Q: The target is a carboxymuconolactone decarboxylase-like domain-containing protein from Pseudomonadota.

Target sequence: MPNLNAALNQGLDAGLTISETREILVQLYAYVGFPRSLNALNELMTVVQARQQRGIEDAPGREPSQAIPVGDELLAAGTANQTKISGAPVKGPVFEFAPVINQFLQTHLFGDIFERDNLDWQSRELATVGALAATPGVEPQLRAHMAASLRVGLSAAQLGEVTEQLKKHEDAQTAERANAALKEVLAASKK

Starting minibinder, 82 residues: SVEEEARELREYIERVEPLMDEETRRELREALEYPRTASDYRGLRAILKVYFPNEEPLSEENLRALRGTLRQYRDYLRRKHQ

In silico complex, binder last:
Amino acid sequence: MPNLNAALNQGLDAGLTISETREILVQLYAYVGFPRSLNALNELMTVVQARQQRGIEDAPGREPSQAIPVGDELLAAGTANQTKISGAPVKGPVFEFAPVINQFLQTHLFGDIFERDNLDWQSRELATVGALAATPGVEPQLRAHMAASLRVGLSAAQLGEVTEQLKKHEDAQTAERANAALKEVLAASKK
Amino acid sequence: SVEEEARELREYIERVEPLMDEETRRELREALEYPRTASDYRGLRAILKVYFPNEEPLSEENLRALRGTLRQYRDYLRRKHQ
Repeated sequence: MPNLNAALNQGLDAGLTISETREILVQLYAYVGFPRSLNALNELMTVVQARQQRGIEDAPGREPSQAIPVGDELLAAGTANQTKISGAPVKGPVFEFAPVINQFLQTHLFGDIFERDNLDWQSRELATVGALAATPGVEPQLRAHMAASLRVGLSAAQLGEVTEQLKKHEDAQTAERANAALKEVLAASKK
Repeated sequence: SVEEEARELREYIERVEPLMDEETRRELREALEYPRTASDYRGLRAILKVYFPNEEPLSEENLRALRGTLRQYRDYLRRKHQ
């Protein structure tokens, strides 16, 4: 938790609002699971309280402006979000084998989470890339989200900053995996 | 109601259809053949809102994605109403 505590303080110092920071940690469960997301939220709560005790006023940020759709409308919106950020409908043998996992992606990740408009898609994808890059064994998903990041307007340089932060705050193998993934995505996008 | 949702979808289409190319308009017309319930119309409007939240022109990449989304939704509605 010391690395997380420092990163949360740095983000707030750099101008992230409490709402934006909270939203990043809320979406994290989709990539690292609820236990790690809950631990991160407890840490943010502690960081904000300590900053308040020191007299620091962090910007509260925005709440979502509209209620999230439900039922079939949610599935439709989430499927559209998934397709737009991916550049094409998401298909593949794993989704034919287990269609329910794509339904969960469409309703929960790309619906419930992505329909919340208090954090923009560029910020959501950057946070996702960071989480996936720190997780061994998910290189296909890391590459998919790096491509999605470019599609929503992040630059190669901005993605390279993530790999530099991993080099600085994690281990060399983690940074090498992330850098290799980025190089692969950039090579594929050059045609 | 079904009637109200169909009207709201039609009104939205009138604003964003000029921002589409002819291929995308064709896919939209095909998808419009299949809604039956209020929920069906709300879903199609939600799809269009994802692509036209500010009612601005789309890139070629996003037009292709929209066509893919419309085709998926058409196929979903066809299965739902079989």

How does this design sit?

A: Its third and fourth helices lie against a largely helical patch. In the middle, binder A46, I47, V50, T69 and Y73 cover target A76, A77 and A80. Around them, binder R42, E61 and K80 form salt bridges with target E73, R151 and D72, respectively. All structures and binding changes here are computed, not measured.

Q: With that design as the reference, what does Y51W do in the binder's third helix?

A: Predicted affinity falls. Tyrosine rests against target K84, and tryptophan also reaches target T83. However, binder Q72 loses its hydrogen bond to T83, and binder E61 its packing against target R151, suggesting that the larger ring disturbs the fit nearby.

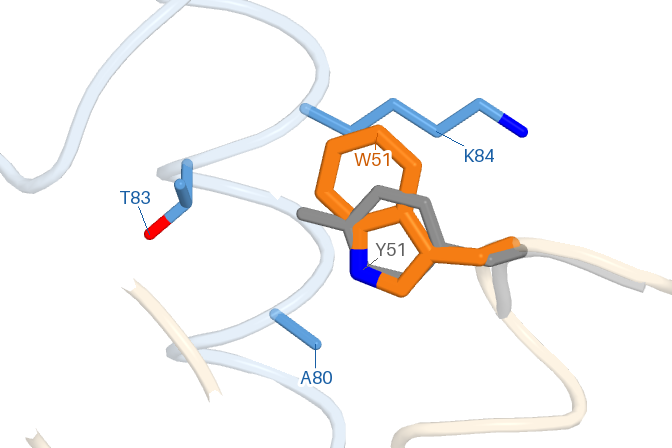
Y51W beside target A80, T83 and K84, with the old side chain gray, the new one orange and target residues blue. Dashes in these pictures mark polar contacts in a single prediction; some don't hold up in repeat predictions, and the text doesn't count them.

Q: And E61K, in the fourth helix?

A: It is a predicted loss. Glutamate pairs with target R151, whereas lysine has no reliably placed position. The reversal probably trades attraction for repulsion.

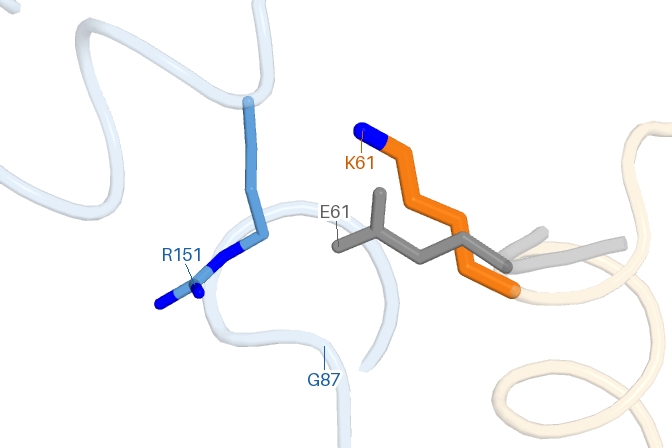
E61K with target G87 and R151.

Q: What about Y12M in the first helix together with P35V in a loop?

A: This mutant comes out ahead in the prediction and becomes the reference. Neither position touches the target consistently, before or after, though binder Y51 gains a hydrogen bond to the backbone of target K84. Neither swap can be credited alone.

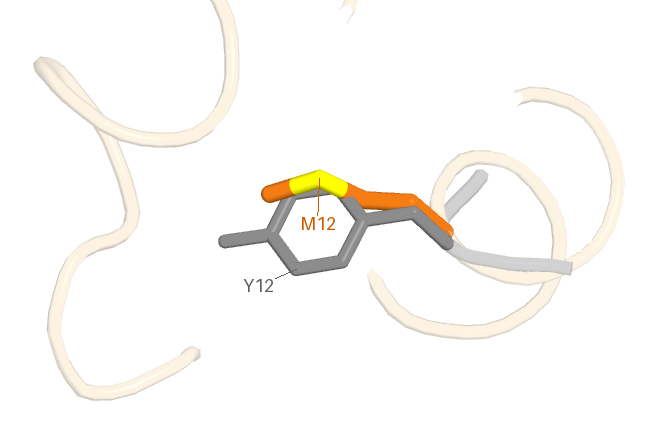
Y12M, with no target residue near enough to draw.

Q: How does the loop swap E55N fare?

A: Predicted affinity rises, and the swap is kept. Neither side chain has a lasting target contact. Binder S39 gains a hydrogen bond to target D72, while binder Y51 loses its new bond and binder Y76 its packing against D72. These mixed changes leave the gain unexplained.

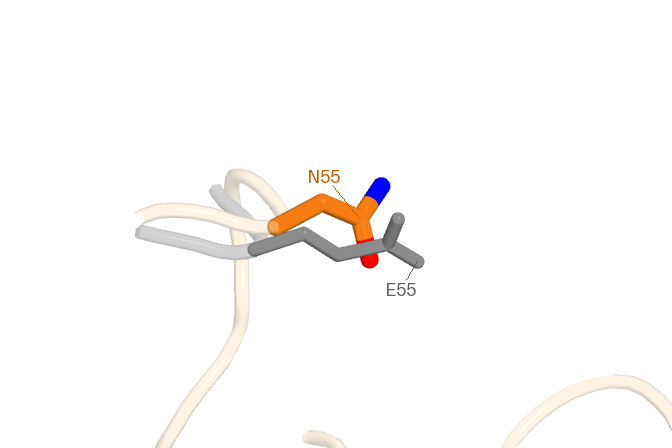
E55N, with no target residue within drawing range.

Q: What happens with Q72V in the fourth helix?

A: The modelled interface improves, making this the reference. Valine gives up glutamine's hydrogen bond to target T83 but stays against target P89. Binder Y51 regains its backbone bond, and binder A65 settles against T83. A compact nonpolar group may suit the proline ring and let its neighbours seat better.

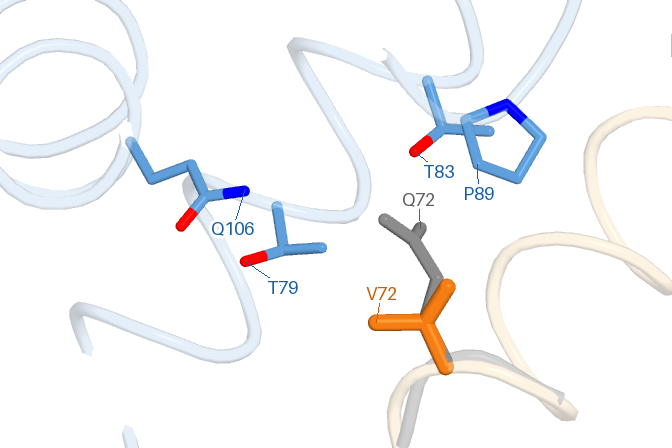
Q72V among target T79, T83, P89 and Q106.

Q: And D40E, in the third helix?

A: It brings a predicted gain and is carried forward. Both acids sit near the similarly charged target D72, so charge offers no explanation. Binder S39 now presses against D72 and binder T69 against target T79, which may reflect a better fit.

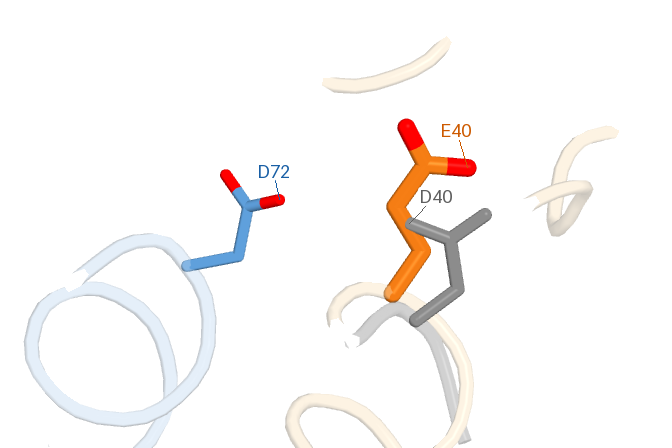
D40E near target D72.

Q: What does K80R do in the fourth helix?

A: Predicted affinity is lower, so lysine stays. Both residues form a salt bridge with target D72, and the contacts do not reveal why arginine does worse.

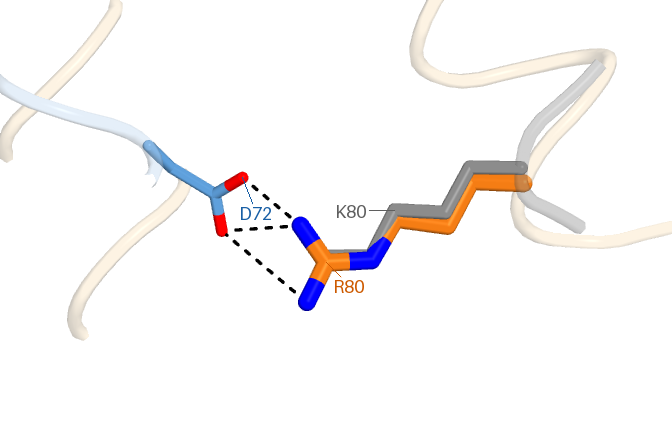
K80R with target D72.

Q: And K80M at the same position?

A: That also comes out behind in the prediction. Uncharged methionine loses the bridge to target D72, and binder Y51 loses its bond to target K84. Positive charge seems useful here, although arginine shows that it is not sufficient.

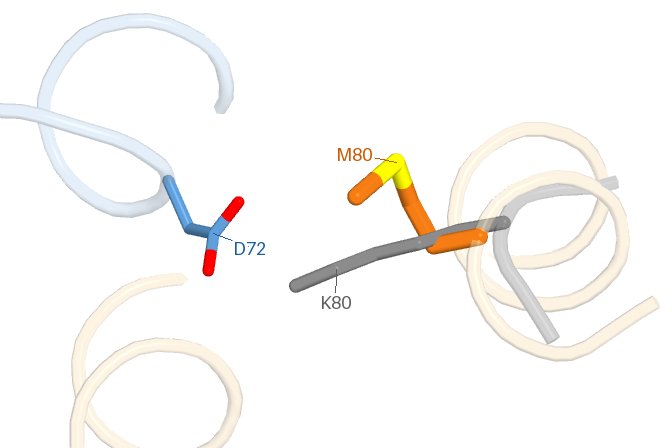
K80M with target D72.

Q: How about Y76K, a turn earlier?

A: The modelled interface deteriorates. Tyrosine hydrogen-bonds to target D72 and lies against it and target L75; lysine instead bonds to target T79 and Q106. The packing gained by binder S39 and T69 also disappears. The new polar links apparently cannot replace what the broad ring and its hydroxyl supply.

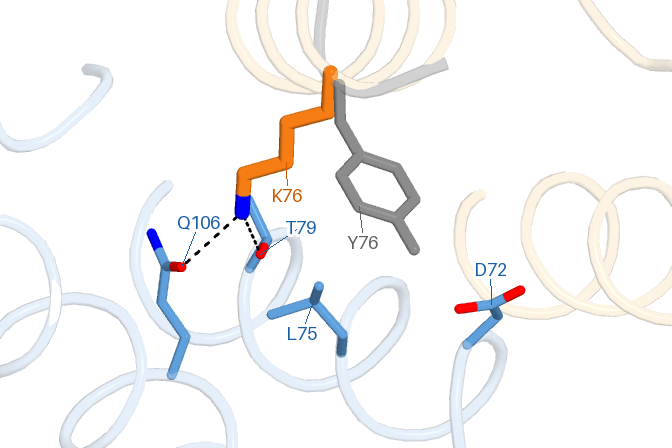
Y76K among target D72, L75, T79 and Q106.

Q: What comes of A46N in the third helix?

A: Predicted affinity falls sharply. Alanine fits against target A77, while asparagine only grazes target P69, E73 and A77, and binder S39 loses its packing against target D72. A larger, polar group seems poorly suited to this close meeting of alanines.

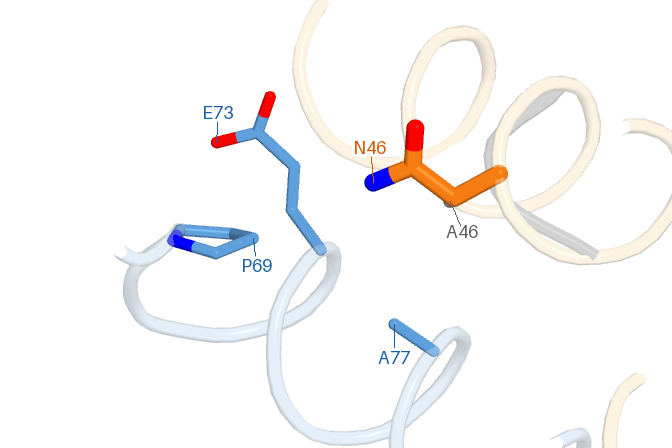
A46N with target P69, E73 and A77.

Q: And V50Y, a turn further along?

A: It gives a large predicted loss. Valine nestles against target A80 and N81, and its backbone hydrogen-bonds to target K84. Tyrosine cannot be placed with confidence, plausibly because the ring lacks room.

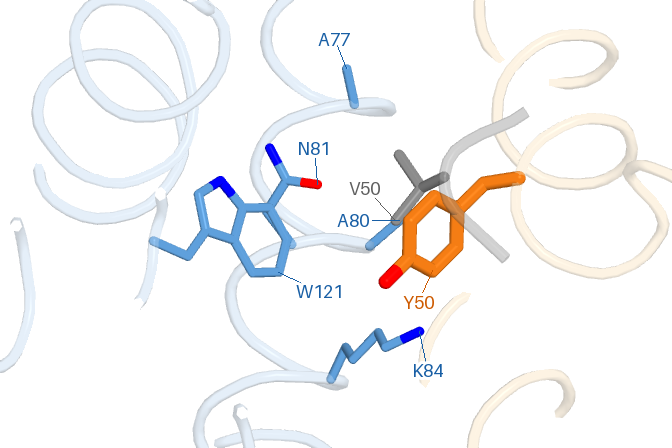
V50Y among target A77, A80, N81, K84 and W121.

Q: What about A46Y?

A: This mutant comes out far behind in the prediction. Tyrosine keeps alanine's contact with target A77 and adds target P69 and E73, so the contacts alone do not explain it. Taken with asparagine, it suggests that this position needs a small residue.

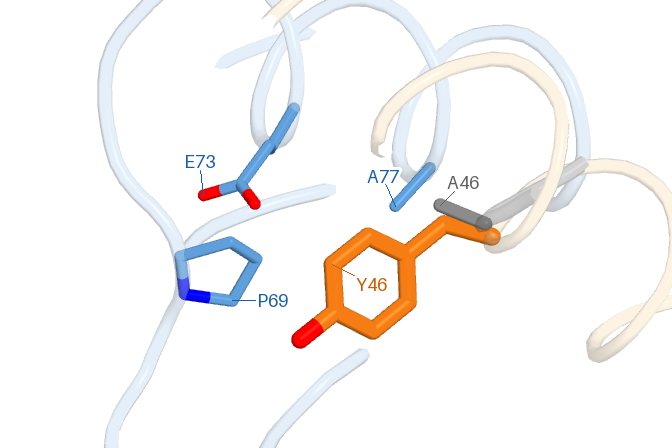
A46Y with target P69, E73 and A77.

Q: How does A31V fare in the second helix?

A: Predicted affinity is essentially unchanged, and the reference stands. Neither residue steadily engages the target, and the extra bulk appears tolerated.

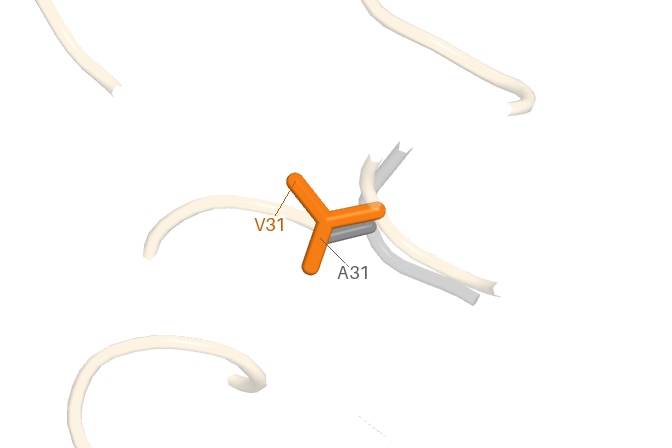
A31V, with no target residue close enough to show.

Q: And I47T, in the third helix?

A: Predicted affinity is much lower. Isoleucine spans target A76 and A80, but threonine reaches only A80. Binder A46 also leaves target A77, and binder T69 shifts from target T79 to T83. The shorter, more polar side chain probably covers this nonpolar patch poorly.

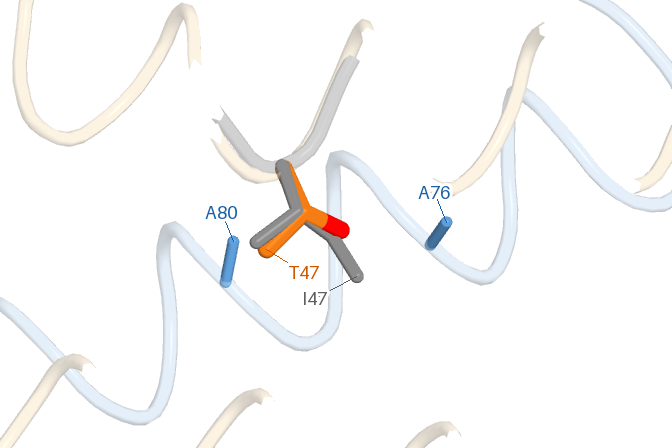
I47T beside target A76 and A80.

Q: What if V35P and E40D together restore their starting residues?

A: The result is a predicted loss, so binder V35 and E40 stay. Position 35 still lacks a steady contact, and position 40 remains near target D72. The packing by binder S39 and T69 that arrived with D40E vanishes, consistent with undoing that gain, though proline's share cannot be separated.

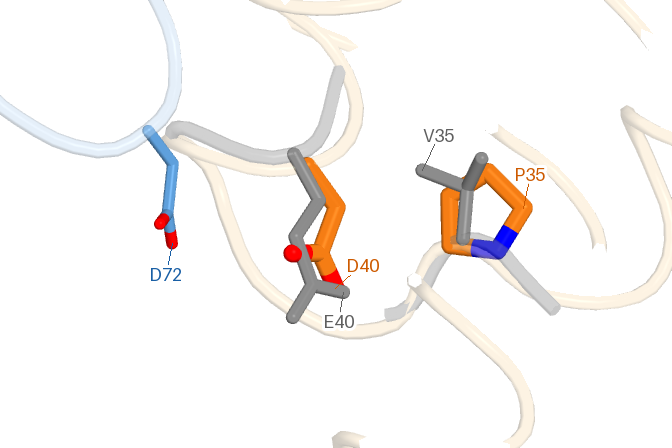
E40D and V35P, with target D72.

Q: What does G68L do in the fourth helix?

A: The modelled interface deteriorates badly. Glycine just brushes target P89, and leucine makes fuller contact. Yet binder Y51 loses its bond to target K84, while binder E61 and A65 lose their packing against target R151 and T83. The added bulk may wedge the surfaces apart.

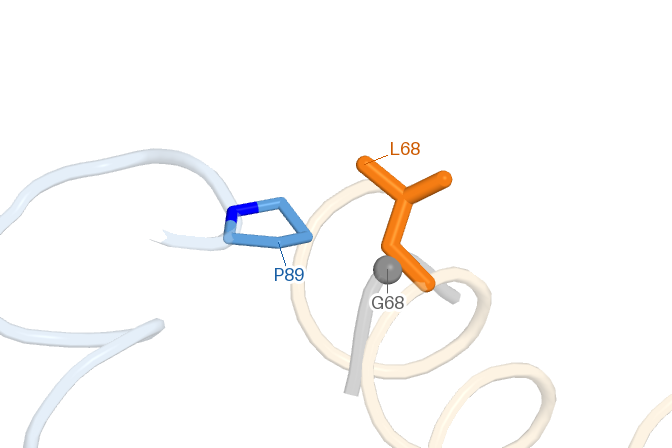
G68L beside target P89.

Q: And R42I, in the third helix?

A: Predicted affinity falls steeply. Isoleucine still touches target E73 but cannot form arginine's salt bridge. Binder A46 and E61 lose packing against target A77 and R151, and binder Y51 loses its backbone bond. The charge pair may help position the wider interface.

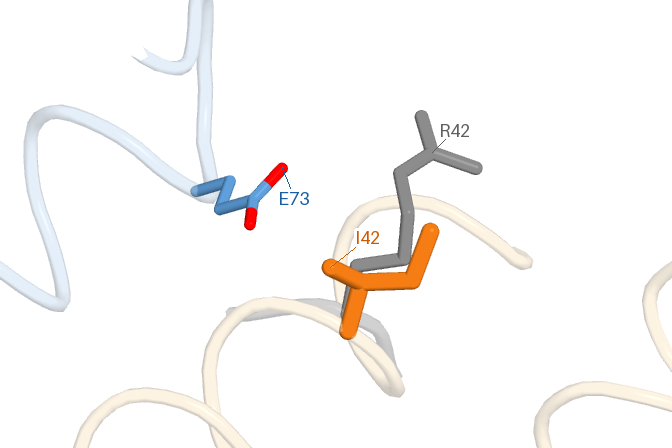
R42I beside target E73.

Q: Which design is best overall?

A: The one carrying Y12M, P35V, D40E, E55N and Q72V. It comes out far ahead of the start in the prediction, with a confidently modelled interface.

Its sequence: SVEEEARELREMIERVEPLMDEETRRELREALEYVRTASEYRGLRAILKVYFPNNEPLSEENLRALRGTLRVYRDYLRRKHQ

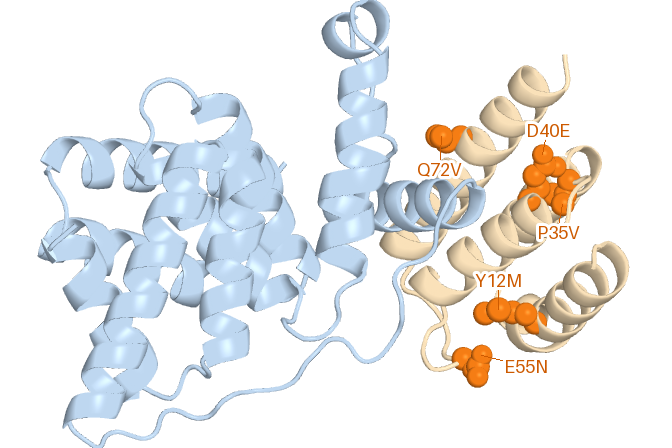
The final complex, with the target pale blue, the binder pale orange and side chains that differ from the start as orange spheres.

Q: What does this target want from a binder?

A: The predictions favor a close nonpolar fit over target A76, A77 and A80: a tiny side chain at binder 46, and branched hydrophobic ones at 47 and 50. Beside target P89, they favor glycine at binder 68 and valine at 72. Tyrosines at binder 51 and 76 combine ring packing with hydrogen bonds, while binder R42, E61 and K80 supply opposite charges for target E73, R151 and D72.

They disfavor added bulk at binder 46, 50, 51 and 68, a short polar residue at 47, lysine at 76, and removing or reversing those paired charges. Even arginine falls short of lysine at binder 80. A side chain that touches more of the target can still lower predicted affinity, so each swap is best judged across the whole interface.